Scientist: The nanobody covers a helix, nearby strands and a loop on its target, an iron-sulfur cluster assembly accessory protein from Hyphomicrobiales.

The target is: MNFTITPAAEKFVRLMLRADGGATSGFRLAVTPGGCSGLSADIAVLPAPSAGDAIVERNGVRFFLPAESRLLLDGVTIDFADTPAQTGLVFRDPKARSCSSHG

The starting nanobody is: EVKLVESGGGLVQPGGSLRLSCAASGGISAVLSAGWYRQTPGKQRDLVADIRFSGGIYYGDSVKGRFTISRDNTKNTVYLQMNSLKPEDTAVYYCARRVVKRRSGTYYVEDYWGQGTQVTVSS

The predicted pose of the binder on its target:
């Protein structure tokens, strides 16, 4: 699993870890097929990985990744949209089909 | 539960100024954005000003250059300085916050709104 996290997404994850985490906490990212970018995610700040999770560090941020998430995130860039029109994690996957955003 | 309370509205003559305040209380968590919207009867709420957790600031086209949003994180308060007010600025002004909330181990983005404060610009 080879994924990238943008500065915007890193800042969001660090905000969540500071608000809800402790010294051993990680950002659990459970990715499934779906959503606008072809990927959907459940997130959580947890003190330890769940059974079957891998611990993965990127830019000093600790991620807890289930097996399916590790497969789906390969080659993906995790970004964060931070505008009034769109606020949230964005998964940029070069393998994914184009998605038209409509209100 | 997050509660938002606006203050500072009222009646002012054209060309005048007002300063709105929005204090937040109750279960303060990760705040993604805070801002002001306004609504006139029969119309949808329009963006007036928005400040992002990353520091980005956005204004509605009709108020840019006249209104300034700011925040005081130590007081959990967001301000709107309204200068050069026009009759077209007459509306109910709502404070809004977009926050991340945790439910059953899952995080959601939720919007909270204040009760609104009337601003009337009239001679």
């Amino acid at each position: 699993m080879n994924f990238t996290i943008t500065p915007a997404a890193e800042k969001f994850v660090r905000l969540m870890l500071r608000a809800d985490g402790g010294a051993t906490s990680g950002f659990r990212l459970a990715v499934t097929p779906g959503g606008c970018s072809g990927l959907s995610a459940d997130i959580a700040v947890l003190p330890a990985p769940s059974a079957g999770d891998a611990i993965v560090e990127r830019n000093g941020v600790r991620f807890f990744l289930p097996a399916e998430s590790r497969l789906l995130l390969d080659g993906v860039t995790i970004d964060f949209a931070d505008t009034p029109a769109q606020t949230g994690l964005v998964f940029r996957d070069p393998k994914a089909r184009s998605c038209s955003s409509h209100g | 539960e997050v509660k938002l309370v606006e203050s500072g509205g009222g009646l002012v003559q054209p060309g005048g100024s007002l300063r709105l305040s929005c204090a937040a209380s109750g279960g303060i968590s990760a705040v993604l954005s805070a801002g002001w919207y306004r609504q006139t009867p029969g119309k949808q709420r329009d963006l007036v000003a928005d400040i992002r957790f990353s520091g980005g600031i956005y204004y509605g086209d009709s108020v840019k250059g006249r209104f300034t949003i700011s925040r005081d994180n130590t007081k959990n308060t967001v301000y709107l300085q309204m200068n050069s007010l026009k009759p077209e600025d007459t509306a109910v002004y709502y404070c809004a916050r977009r926050v991340v909330k945790r439910r059953s181990g899952t995080y959601y983005v939720e919007d909270y709104w204040g009760q609104g404060t009337q601003v009337t610009v009239s001679s």

Colleague: All structures and binding effects here come from computation, not measurement. Numbering runs sequentially along each chain, without an antibody scheme. Each mutant is compared with its parent, the best design so far.

Scientist: What does R98→K do in the binder's CDR3?

Colleague: It is computed to be favorable and becomes the parent. Both side chains are positive and rest against target T87, so the contacts don't explain the gain.

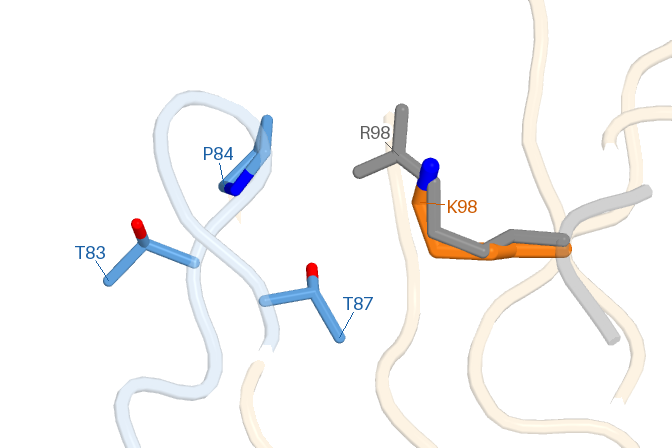
R98→K beside target T83, P84 and T87, with the old side chain gray, the new one orange and target residues blue. These views use one predicted model apiece and draw its polar contacts as dashes; the discussion ignores those that don't recur across predictions.

Scientist: And Y58→H in CDR2?

Colleague: That mutant is less likely to bind, by the model. Tyrosine lies against target T83 and P84, while histidine finds no steady contact. Binder L47 and D50 also leave P84, and binder R52 loses its salt bridge to target D82, so the larger ring may support this whole patch.

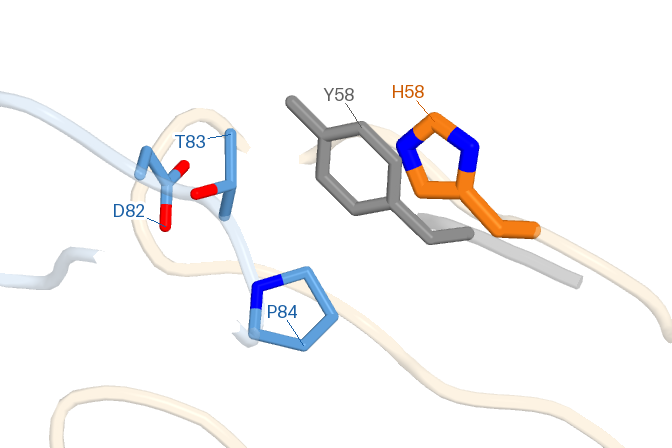
Y58→H beside target D82, T83 and P84.

Scientist: What about S54→T in the same loop?

Colleague: The model makes binding more likely, and the mutation is kept. Threonine retains the hydrogen bond to target D82 and adds packing against it and target K11, probably through its extra methyl group, although binder F53 loses contact with D82.

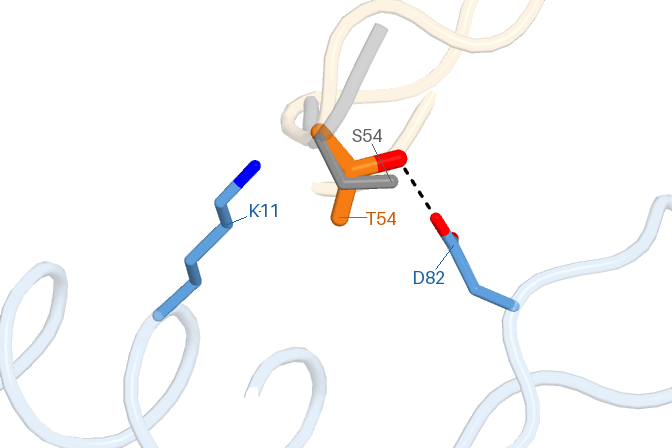
S54→T with target K11 and D82.

Scientist: Suppose L32→Y in CDR1 comes with Y58→E?

Colleague: The pair is computed to be unfavorable. Binder position 32 trades target F12, F80 and T87 for L15. Glutamate loses tyrosine's packing on target T83 and P84 and its hydrogen bond to the D82 backbone. Either mutation could be responsible.

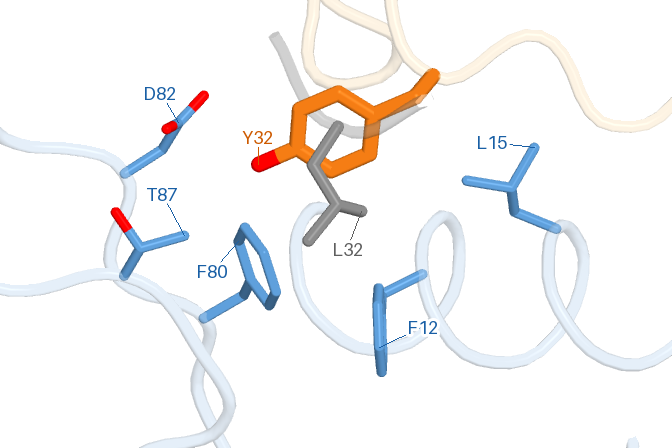
L32→Y among target F12, L15, F80 and T87.

Scientist: How does R52→D fare in CDR2?

Colleague: It is far less likely to bind, by the model. Arginine forms a salt bridge with target D82 and hydrogen bonds to target T87 and the T83 backbone. Aspartate might repel D82, but the mutant cannot be placed reliably, so its contacts are unknown.

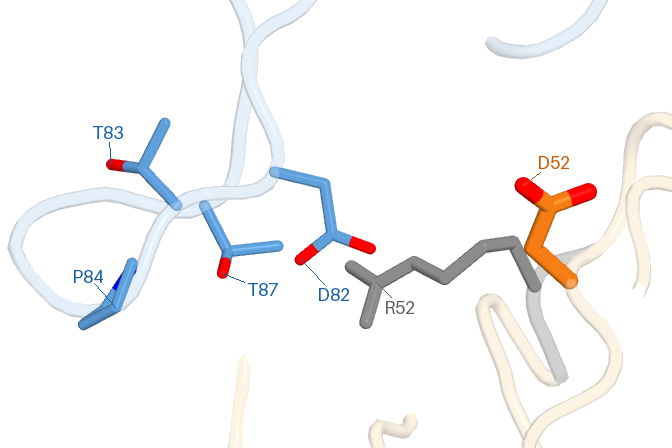
R52→D near target D82, T83, P84 and T87.

Scientist: What about V100→A with V109→I, both in CDR3?

Colleague: Together they are computed to be favorable, and both carry forward. Alanine still touches target M16, while isoleucine only grazes target T87 and G88. Binder T106 now meets target D42, and binder Y107 makes a backbone-to-backbone hydrogen bond with target I43. The loop may settle better against that strand, outweighing lost contacts from binder L32 to target F80 and binder T54 to target K11. Neither mutation can be credited alone.

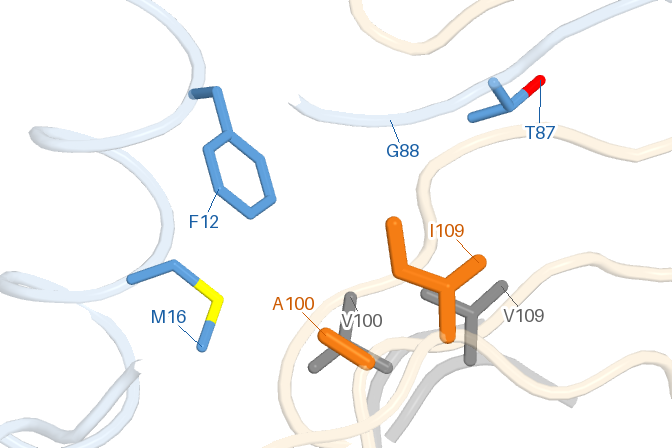
V100→A and V109→I with target F12, M16, T87 and G88.

Scientist: And F53→Y in CDR2 with V99→A in CDR3?

Colleague: The computed effect is neutral, so the parent stays. Phenylalanine nestles against target K11, F12, L15 and F80. Tyrosine keeps L15 and hydrogen-bonds to the F12 backbone, perhaps an even trade. Binder position 99 has no steady contact either way.

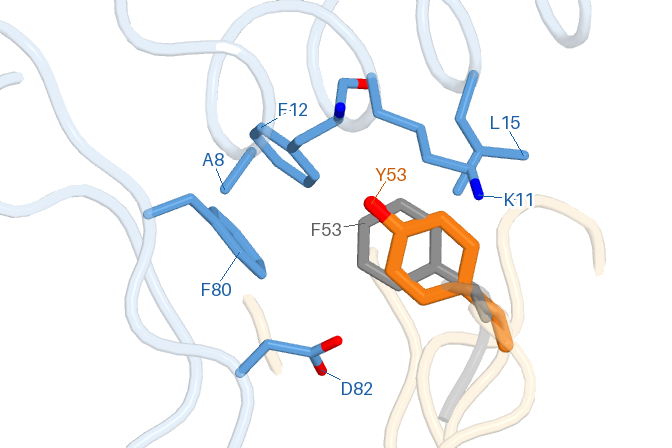
F53→Y among target K11, F12, L15 and F80.

Scientist: What happens with R52→S?

Colleague: Binding becomes less likely, by the model. Serine hydrogen-bonds to target D82 but lacks the salt bridge and the bonds to target T83 and T87. New contacts from binder K98 and I109 apparently don't compensate.

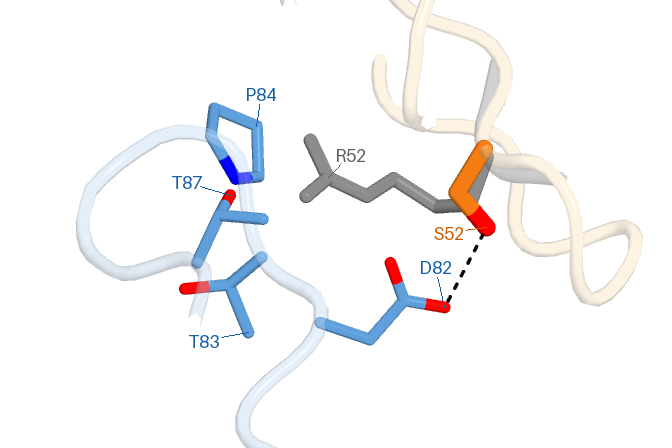
R52→S near target D82, T83 and T87.

Scientist: And S29→H in CDR1?

Colleague: It is about as likely to bind as the parent, by the model, and isn't kept. Serine only brushes target A19 and D20, and histidine just skims A19.

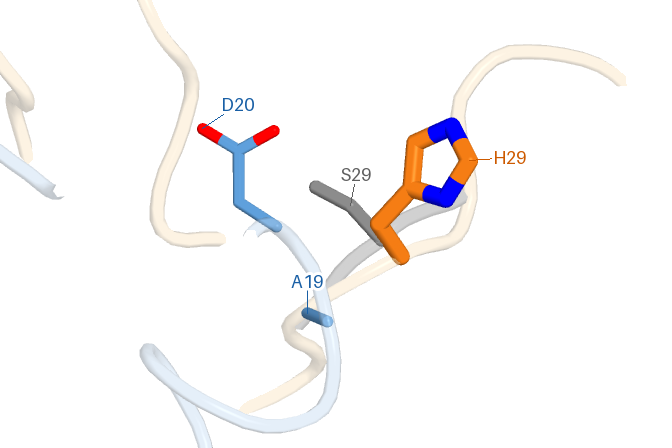
S29→H beside target A19 and D20.

Scientist: How about S29→I?

Colleague: This is computed to be neutral too, leaving the parent in place. Isoleucine leans on target D20, and binder R102 gains a salt bridge there, without evident benefit.

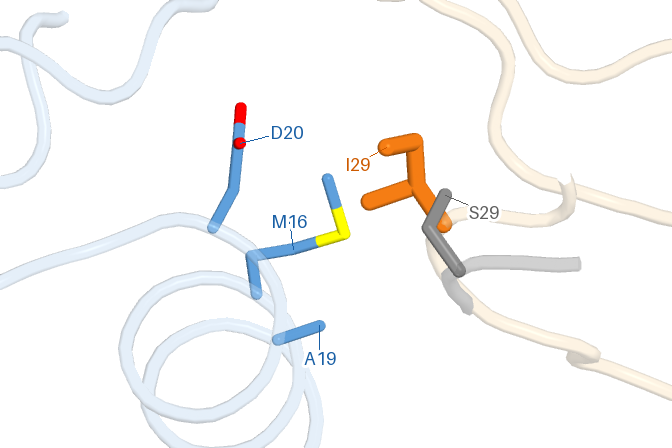
S29→I beside target M16, A19 and D20.

Scientist: What if V31→T in CDR1 accompanies F53→Y?

Colleague: The modelled likelihood of binding hardly moves, and neither is retained. Binder position 31 stays at the fringe of target L15. Tyrosine covers target K11, F12 and L15 and again bonds to the F12 backbone, but gives up F80.

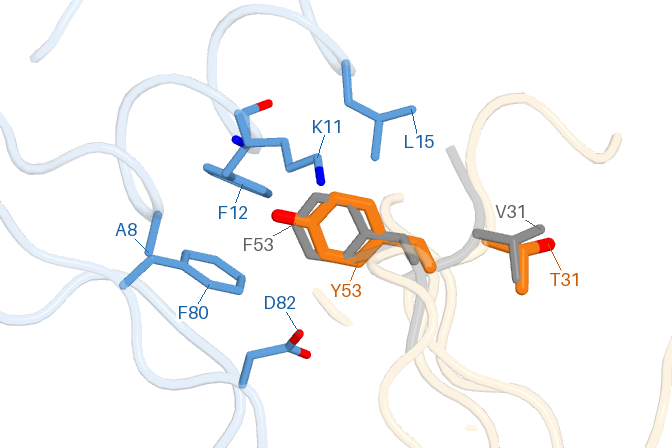
F53→Y and V31→T with target K11, F12, L15 and F80.

Scientist: What does R52→Q do?

Colleague: It is computed to be unfavorable. Glutamine preserves the packing against target D82 and T83, but neither the salt bridge nor the hydrogen bonds. That suggests arginine's charged, hydrogen-donating tip matters beyond filling space.

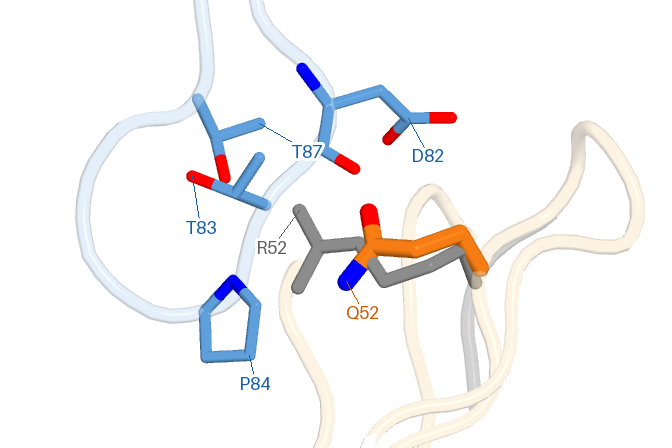
R52→Q near target D82, T83 and T87.

Scientist: And F53→D?

Colleague: By the model, this mutant is less likely to bind. The ring's packing against target K11, F12, L15 and F80 shrinks to a faint touch on L15. A short, charged side chain probably suits this largely hydrophobic patch poorly.

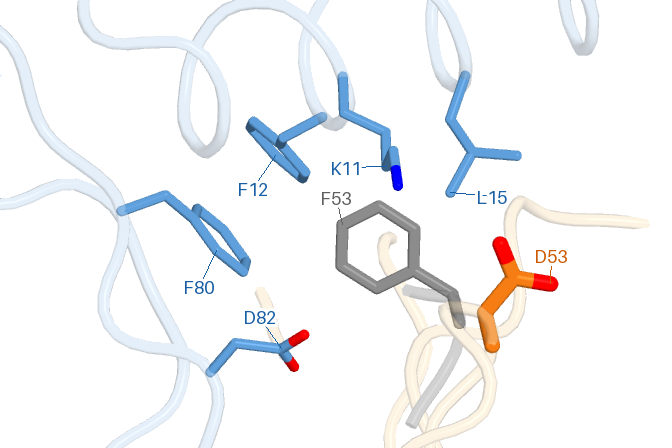
F53→D among target K11, F12, L15 and F80.

Scientist: What about S104→G in CDR3?

Colleague: It is computed to make little difference, so serine stays. Neither residue holds a contact with the target. Binder R102 gains its salt bridge to target D20, again without evident benefit.

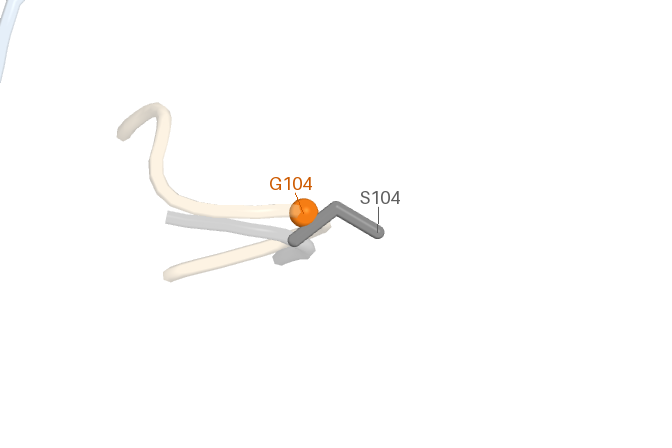
S104→G, with no target residue close enough to draw.

Scientist: Suppose A100→Y and Y107→M come together in CDR3?

Colleague: The combination is computed to be unfavorable. The new tyrosine reaches target F12 and I43 as well as M16. Methionine keeps M16 and I43, but loses the old tyrosine's packing on target D20, A44 and V45 and the hydrogen bonds to D20 and I43. Binder T106 also leaves target D42. Those losses may dominate, though the mutations aren't separated.

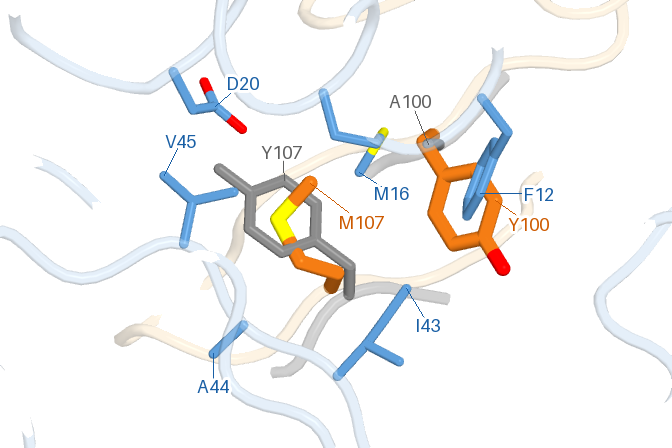
Y107→M and A100→Y with target F12, M16, D20, I43, A44 and V45.

Scientist: How does V31→T do with G56→T in CDR2?

Colleague: Binding is about equally likely, by the model, and the parent stands. Binder T31 grazes target L15, as valine does, and binder T56 only just reaches target D82. Binder A30 loses its contact with L15.

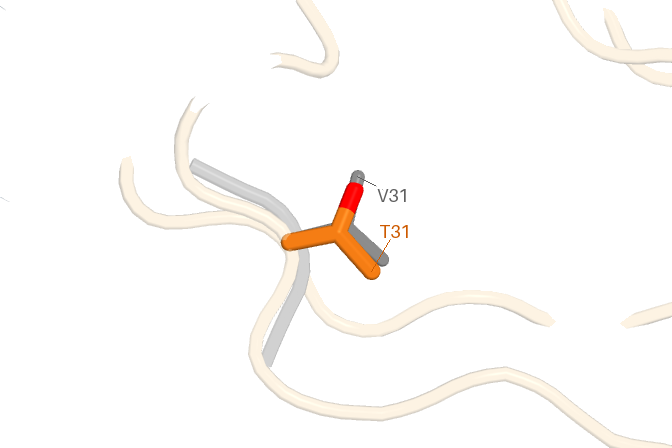
V31→T, with no target residue near enough to show.

Scientist: And L32→F with Y58→G?

Colleague: That pair is computed to be strongly unfavorable. Phenylalanine keeps target F12 but swaps T87 for L15. Glycine loses all of tyrosine's contacts with target D82, T83 and P84. Binder L47 also leaves P84, and binder R52 loses its hydrogen bond to target T87. Removing the ring plausibly hurts, as Y58→H suggests, but L32→F may contribute.

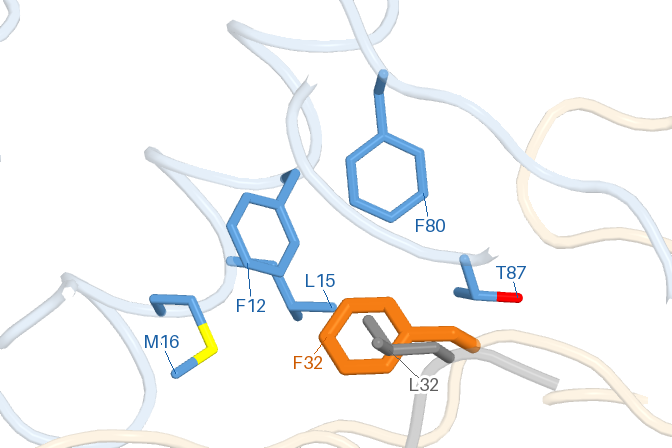
L32→F among target F12, L15, F80 and T87.

Scientist: Which design comes out best overall?

Colleague: The one carrying R98→K, S54→T, V100→A and V109→I. By the model, it is far more likely to bind than the start, with moderate confidence in its predicted interface.

Its sequence is: EVKLVESGGGLVQPGGSLRLSCAASGGISAVLSAGWYRQTPGKQRDLVADIRFTGGIYYGDSVKGRFTISRDNTKNTVYLQMNSLKPEDTAVYYCARKVAKRRSGTYYIEDYWGQGTQVTVSS

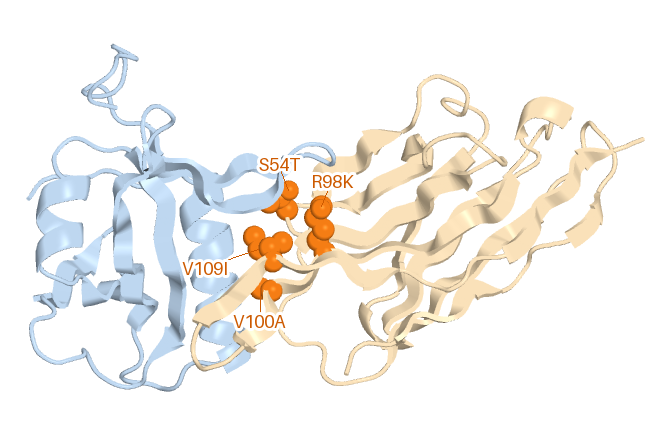
The whole final complex, with the target pale blue, the binder pale orange and side chains that differ from the start as orange spheres.

Scientist: So what does this target want from a binder?

Colleague: Around target D82 to T87, the predictions favor arginine at binder position 52 for its salt bridge and hydrogen bonds, threonine at 54, tyrosine at 58 and lysine at 98. The hydrophobic patch around target F12 and L15 suits an aromatic ring at binder position 53. Across target M16, D20 and the I43 strand, they favor binder Y107 with a small residue at 100 and isoleucine at 109, though that evidence, like the case for leucine at 32, comes from paired mutations.

Binder positions 29, 31, 56, 99 and 104 seem indifferent to the mutations tried. The predictions argue against aspartate at 52 or 53, shorter neutral side chains at 52, and giving up the tyrosine at 58.